# Point mutations in a nanobody directed at an Enterobacterales DUF2622 protein

The nanobody covers a patch of an Enterobacterales DUF2622 domain-containing protein where a helix ends and runs into a loop, with a second loop and helix alongside. The surface mixes aromatic side chains with charged and polar ones.

Target sequence: MAIYTVRVVLRGAEWDTYEKLHESMQASGYTREVTSDDGVVFKLPDAEYVTTKSIDVYQVRDEVLRIAKTYNFDPQVLVTEAVQWAWALQKA

Starting nanobody: QLQLVESGGGLVQAGGSLRLSCTASGSVSLMGWFRQGPGKEREFVAVINWSSGSTYYVDSVKGRFTISRDNAKNTLYLQMNSLKSEDTAVYYCAADTEEDYSKTYWGKGTRVTVSS

In silico complex, binder last:
Amino acid sequence: MAIYTVRVVLRGAEWDTYEKLHESMQASGYTREVTSDDGVVFKLPDAEYVTTKSIDVYQVRDEVLRIAKTYNFDPQVLVTEAVQWAWALQKA
Amino acid sequence: QLQLVESGGGLVQAGGSLRLSCTASGSVSLMGWFRQGPGKEREFVAVINWSSGSTYYVDSVKGRFTISRDNAKNTLYLQMNSLKSEDTAVYYCAADTEEDYSKTYWGKGTRVTVSS
């Protein structure tokens, strides 16, 4: 199991298209929130997701690309496996 | 080795209409249209999911352009109405197959010129 952060940009898309993207991403196990060690939930920045999966970074990228392409055939997708992370975010 | 052949481009006056077609030589999972205007990067226009028929558009063409498909002819369409000079571009057909969604196949393009 590895933690991945995912950034998805749909150039030229409006808010309602992003809402549908969020629903599809959530259904596949990608959330827009992160939980601290003491159980506090924080909201990720716009266009950011987090997931924990047993597949590798390339498989995560391909999964996200398949989802995002249904909304914009030219999405920008970046996937990063987290070794260590830190944040300053708003509580959810 | 998927091949895409576009047709239907031409010269049209502002406010006019054109219909673009693109025939695919094999199975596709996703098809769409892009365009490249003079001095601009190629930009996404519209996409259709081949099995479900779900469609999405860039905001600038929403309400004016309609993407559609004919599964029996393996053909993608773009109905362009209320054309503006800003729509002048080379229009490209694009497709993904189920085998590799990281590889997109492209047609050679068809030129659309909107005169004022």

None of these binders has been made or assayed, so all structures and effects on binding are predictions. Residues are numbered sequentially along each chain, without an antibody numbering scheme.

In the starting model, binder residues L30, F34, F44, V47, A94, D96 and T104 surround target F73 in the loop. On the preceding helix, target K69 forms a salt bridge with binder D96, and target R66 lies against binder Y101. Binder Y56, V58, D59 and K62 reach toward the second loop and helix. Each variant is compared with the parent sequence, meaning the best design up to that point.

1. D to S at position 96 makes predicted affinity fall sharply. The aspartate pairs with target K69 and rests against F73, whereas with serine the model finds no reliable placement for the binder. Serine is probably too small to fill the space beside these two target residues.

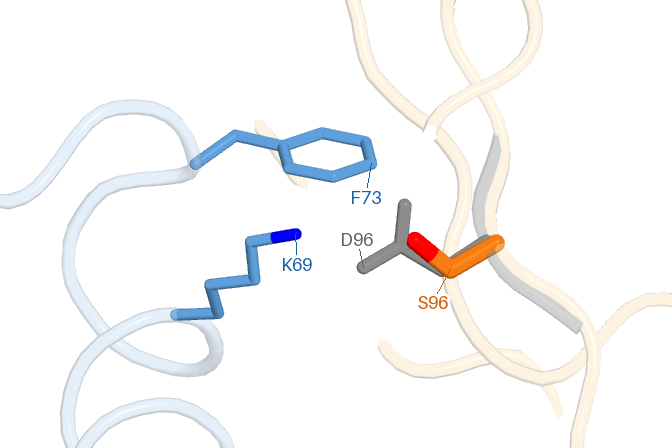
D to S at position 96 on the parent's pose, with the old side chain in gray, the new one in orange and target K69 and F73 in blue. These views use one predicted model apiece and draw its polar contacts as dashes; some don't hold up in repeat predictions, and the text doesn't count them.

2. Y to Q at position 101 scores far below the parent sequence. The tyrosine lies along target R66 while its backbone hydrogen-bonds to K69. Glutamine could offer the same backbone bond, yet no dependable complex emerges, which suggests that the side chain itself matters.

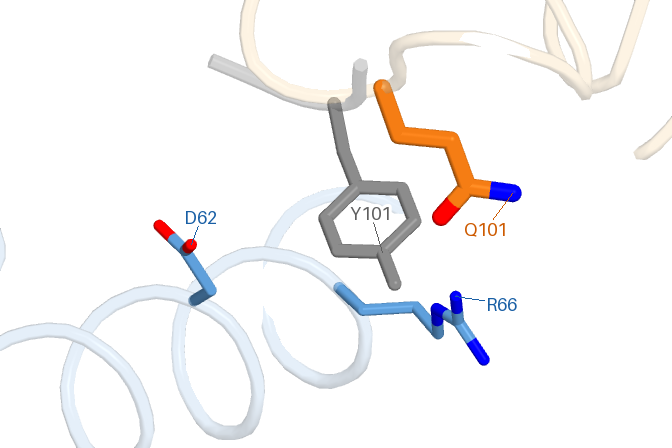
Y to Q at position 101, overlaid on the parent's pose beside target D62 and R66.

3. A to I at position 95 is predicted to be very harmful. The alanine only grazes target F73, but the isoleucine variant has no well-defined docking. Since binder residues 94 and 96 both touch that ring, extra bulk between them may disturb how they are held.

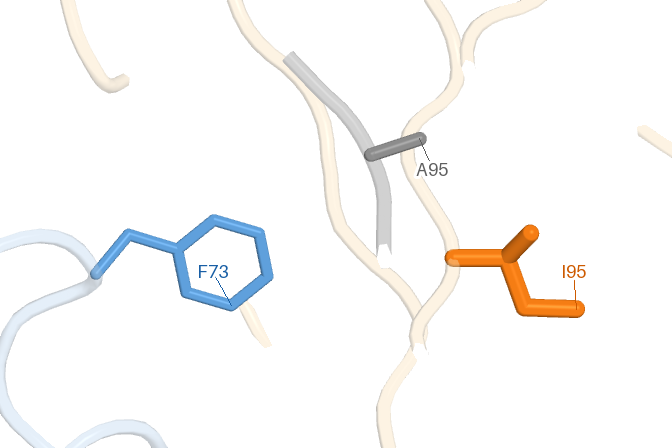
A to I at position 95, shown with target F73.

4. Y to K at position 101 is predicted to weaken binding greatly. A flexible, positive chain replaces the ring that lay against target R66, and the binder's placement becomes uncertain. Lost packing is a likely cause, perhaps compounded by repulsion from the arginine.

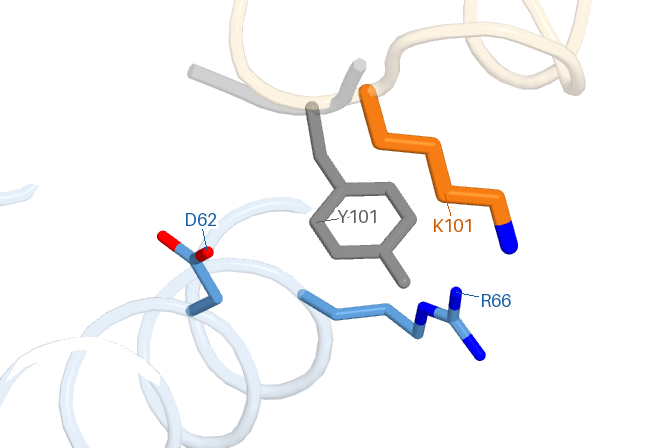
Y to K at position 101, set on the parent's pose with target D62 and R66.

5. L to V at position 30 is far inferior by the score. The leucine spans target K69, T70 and F73, where the helix meets the loop, and with valine no convincing complex is found. Valine is also hydrophobic, so its shorter reach or its branching near the backbone is the likelier problem.

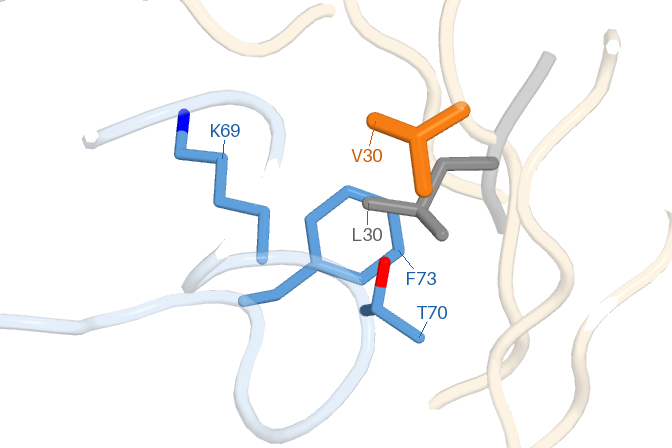
L to V at position 30, with target K69, T70 and F73.

6. With L to T at position 30, predicted affinity falls steeply. No trustworthy arrangement replaces the leucine's contacts with target K69, T70 and F73. Threonine has roughly the shape of valine with an added polar character, so the result again points to a need for nonpolar reach.

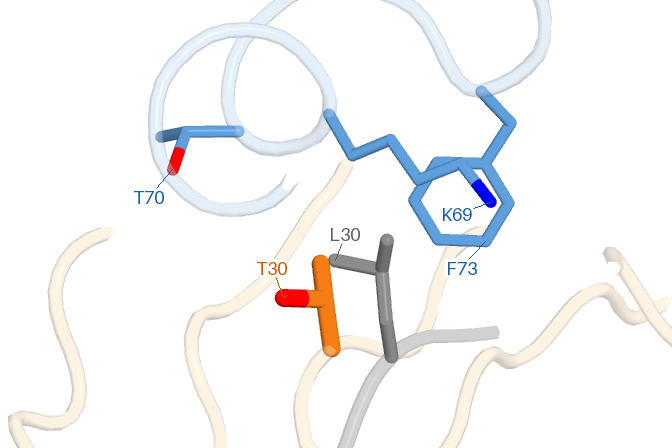
L to T at position 30, beside target K69, T70 and F73.

7. Y to D at position 101 is predicted to be strongly harmful. An aspartate might be expected to pair with target R66, which the tyrosine leans on, but the model settles on no clear binding mode. The short acid offers little packing surface and may also be repelled by nearby target D62.

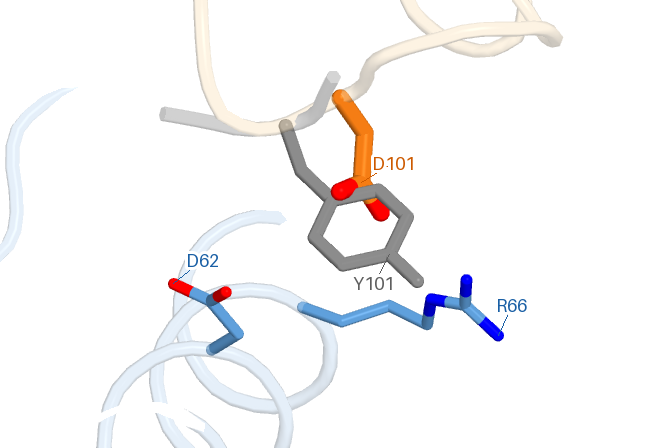
Y to D at position 101, superposed on the parent's pose near target D62 and R66.

8. Y to F at position 101 scores far below the parent sequence. The ring that meets target R66 is retained and only the hydroxyl goes, yet the docking becomes unreliable. The starting contacts show no role for that hydroxyl, so they do not explain this result.

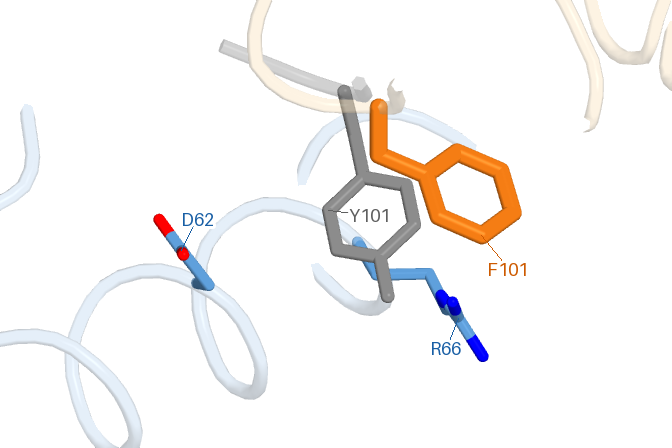
Y to F at position 101 on the parent's pose, with target D62 and R66.

9. D to W at position 96 is predicted to weaken binding severely. Where the aspartate fits against target K69 and F73, tryptophan yields no credible complex. Taken with the serine variant, this suggests a space of limited size that one underfills and the other overfills.

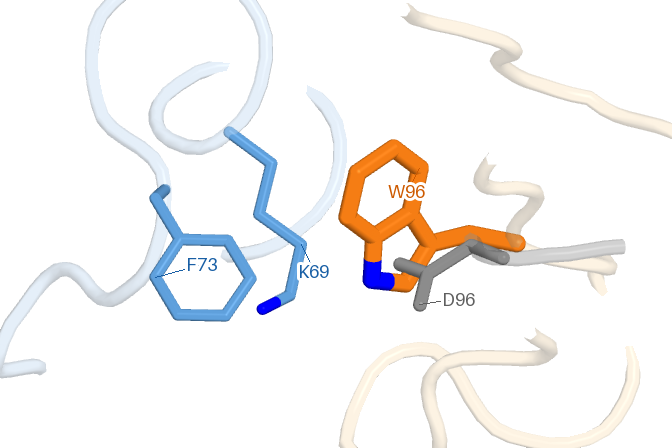
D to W at position 96, next to target K69 and F73.

10. V to Y at position 47 brings a large fall in predicted affinity. The valine forms part of the wall around target F73, and with tyrosine the binder has no settled position. The large ring probably takes up room that the target's loop needs.

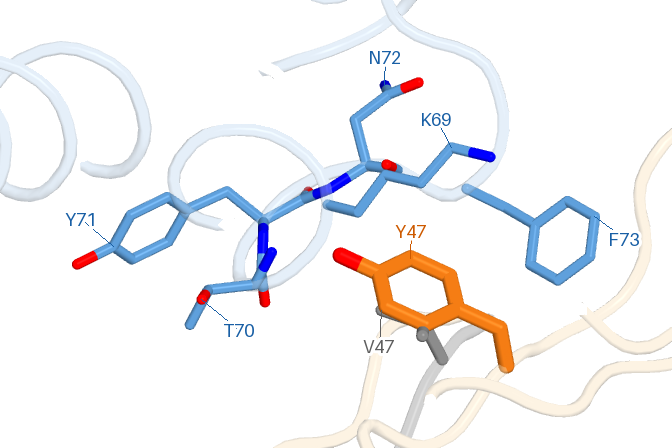
V to Y at position 47, with target residues K69 through F73.

11. Y to K at position 56 is much inferior by the score. The tyrosine nestles among target K20, T70 and Y71, while the lysine variant cannot be placed with any certainty. Losing a broad ring and bringing a positive charge near target K20 could both contribute.

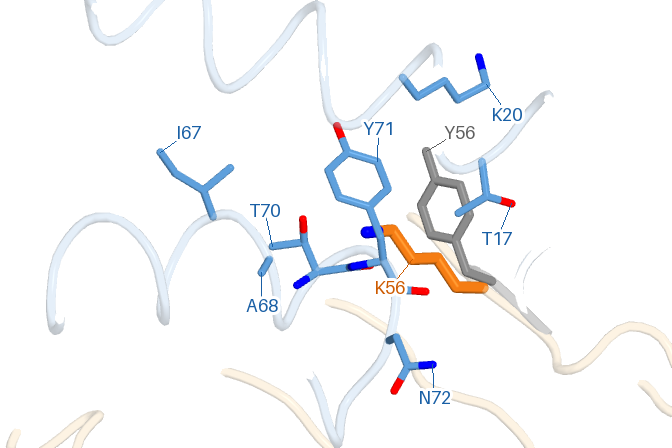
Y to K at position 56 on the parent's pose, among target residues including T17, K20, T70 and Y71.

12. With S to D at position 52, predicted affinity rises, and this variant becomes the parent sequence. Neither residue makes a persistent target contact here. Elsewhere, binder N49 now meets target T70, and binder D100 comes near the like-charged target D62. Binder Y56 and V58 lose contact with target T70 and G12 respectively, and the salt bridge from binder K62 to target D16 goes. These mixed changes give no clear reason for the gain.

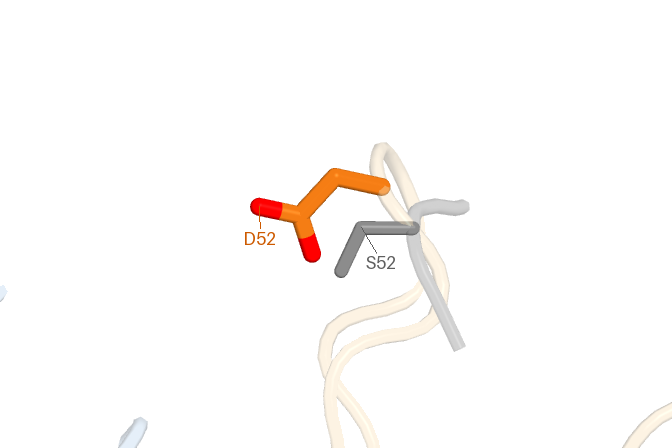
S to D at position 52, with no target residue near enough to draw.

13. D to R at position 100 scores far below the new parent sequence. Reversing the charge removes an acid from the vicinity of target D62, which looks attractive on paper. However, the binder docks differently, with the arginine lying against and hydrogen-bonding to target Y58 and its backbone bonding to target R61. These new contacts apparently do not compensate for leaving the earlier arrangement.

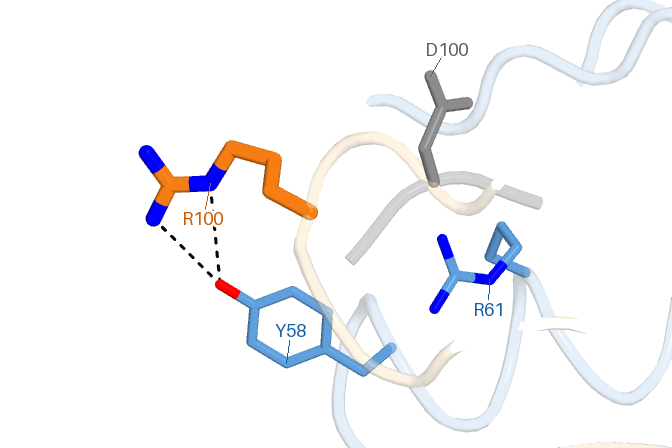
D to R at position 100, with the parent binder laid onto the new pose beside target Y58 and R61.

14. L to N at position 30 is predicted to be highly harmful. Asparagine keeps the contact with target F73 but gives up K69 and T70. Binder N49 also leaves target T70, and compensations such as binder V47 meeting target Y71 do not rescue the variant. Asparagine is close to leucine in shape, so this position seems to need hydrophobicity as well as length.

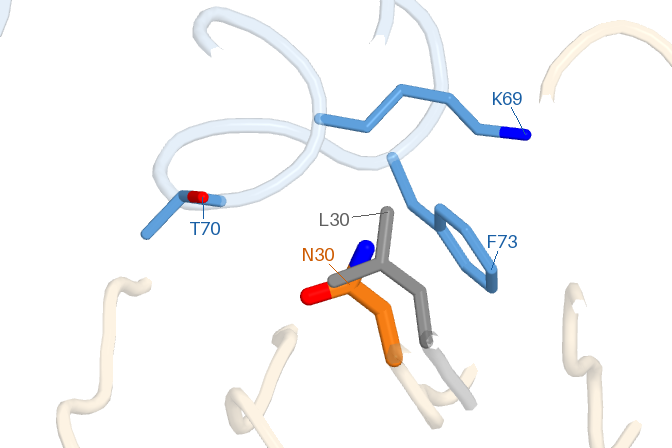
L to N at position 30, shown with target K69, T70 and F73.

15. Y to L at position 101 is predicted to weaken binding. Like the tyrosine in this parent sequence, leucine touches target L65 and R66 and keeps the backbone bond to K69, and it adds a contact with D62. Further away, binder L30 and N49 both lose target T70, while binder F44 gains target Y71 and binder Y56 gains target T17. The cost may lie in how the whole binder sits.

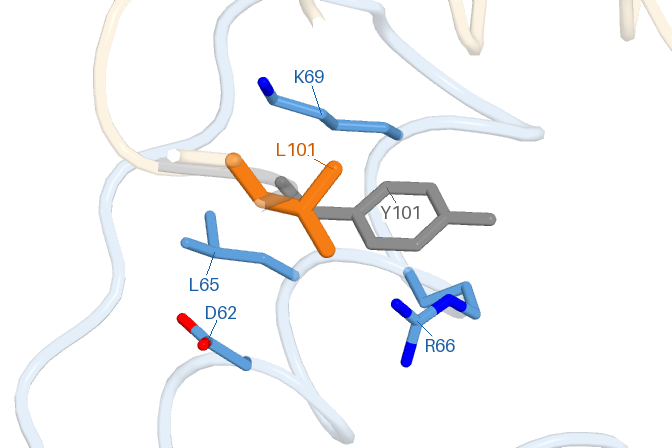
Y to L at position 101, with target D62, L65, R66 and K69.

16. D to L at position 96 is superior by the score and is carried forward with D52. Leucine gives up the salt bridge to target K69 but still rests against K69 and F73. The binder shifts: its L30 trades target K69 for Y71 and N72, and its N49 hydrogen-bonds to the backbone of target T70, while its F34 and F44 release target D74 and N72 respectively. Leucine resembles aspartate in shape and is easier to bury against an aromatic ring and a lysine's hydrocarbon stem. Fit thus seems more important than charge here, although serine and tryptophan were tried in an earlier parent sequence.

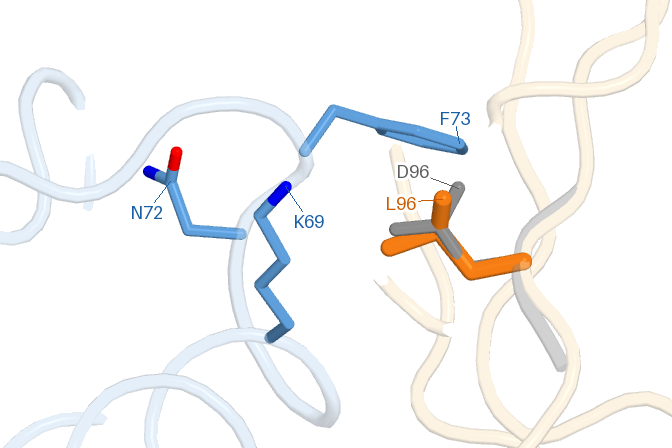
D to L at position 96, with the parent binder overlaid on the new pose near target K69, N72 and F73.

17. S to D at position 29 makes predicted affinity fall a long way. The serine makes only glancing contact with target T70, and the aspartate variant has no reliable docking, despite target K69 being nearby. A charge here might unsettle the adjacent binder L30, but the contacts do not establish a cause.

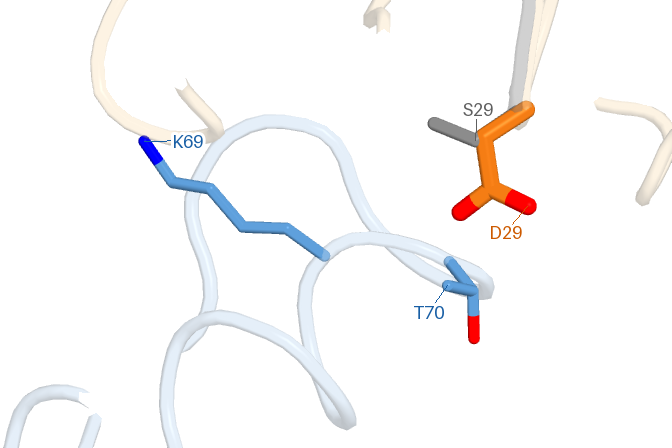
S to D at position 29 on the parent's pose, with target K69 and T70.

18. T to S at position 55 is predicted to strengthen binding, and it joins D52 and L96 in the parent sequence. Both side chains merely brush target T17. The difference appears next door, where binder S54 gains a hydrogen bond to target T17 and a contact with Y71. Removing the methyl group may let this stretch of the binder settle closer.

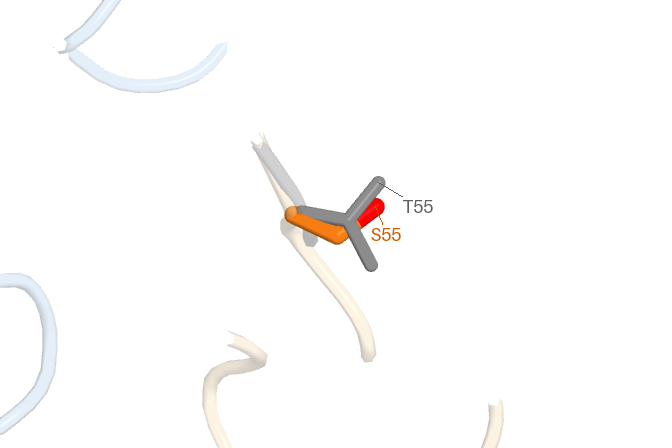
T to S at position 55, with no target residue within drawing range.

19. A to R at position 95 scores far below the parent sequence. The alanine hardly reaches target F73, yet arginine leaves the complex poorly defined. As with isoleucine, a larger side chain plausibly distorts the part of the binder that receives the ring.

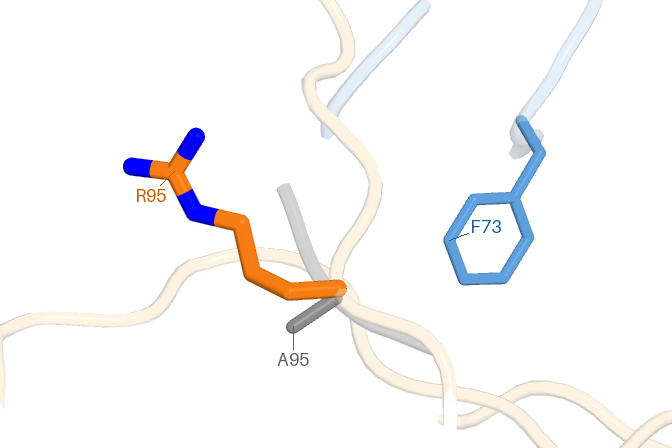
A to R at position 95, laid onto the parent's pose with target F73.

The best design overall is variant 18, which scores far above the start and has a confidently predicted interface. It carries three mutations: S to D at position 52, T to S at position 55 and D to L at position 96.

Final nanobody: QLQLVESGGGLVQAGGSLRLSCTASGSVSLMGWFRQGPGKEREFVAVINWSDGSSYYVDSVKGRFTISRDNAKNTLYLQMNSLKSEDTAVYYCAALTEEDYSKTYWGKGTRVTVSS

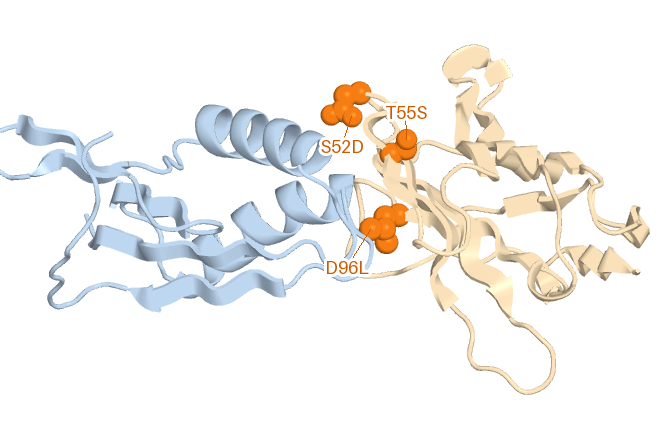
The whole final complex, with the target in pale blue, the binder in pale orange and the side chains that differ from the start as orange spheres.

The predictions favor a snug, largely nonpolar pocket for target F73, formed by binder L30, F34, V47, A94, L96 and T104. Leucine is the preferred residue among those tried at position 30, where it spans target T70 through F73, and at position 96, where it also meets target K69. Along the helix they favor tyrosine at binder position 101. In the final model it lies against target L65, R66 and K69, keeps its backbone bond to K69 and hydrogen-bonds to the backbone of D62, which may be why phenylalanine is no substitute.

Beside the pocket, the favored side chains combine packing with hydrogen bonding. Binder N49 bonds to the backbone of target T70, binder D52 touches target K20 and bonds to Y71, and binder S54 bonds to target T17, with serine preferred to threonine at position 55. Binder Y56 covers target G12, A13 and T17 and bonds to N72 and the backbone of Y71, while binder K62 pairs with target E14.

The predictions argue against added bulk at binder positions 47 and 95, short or polar residues at 30, very small or very large ones at 96, lysine at 56 and replacing the tyrosine at 101. They also disfavor aspartate at 29 and arginine at 100, even though each has an opposite charge nearby on the target.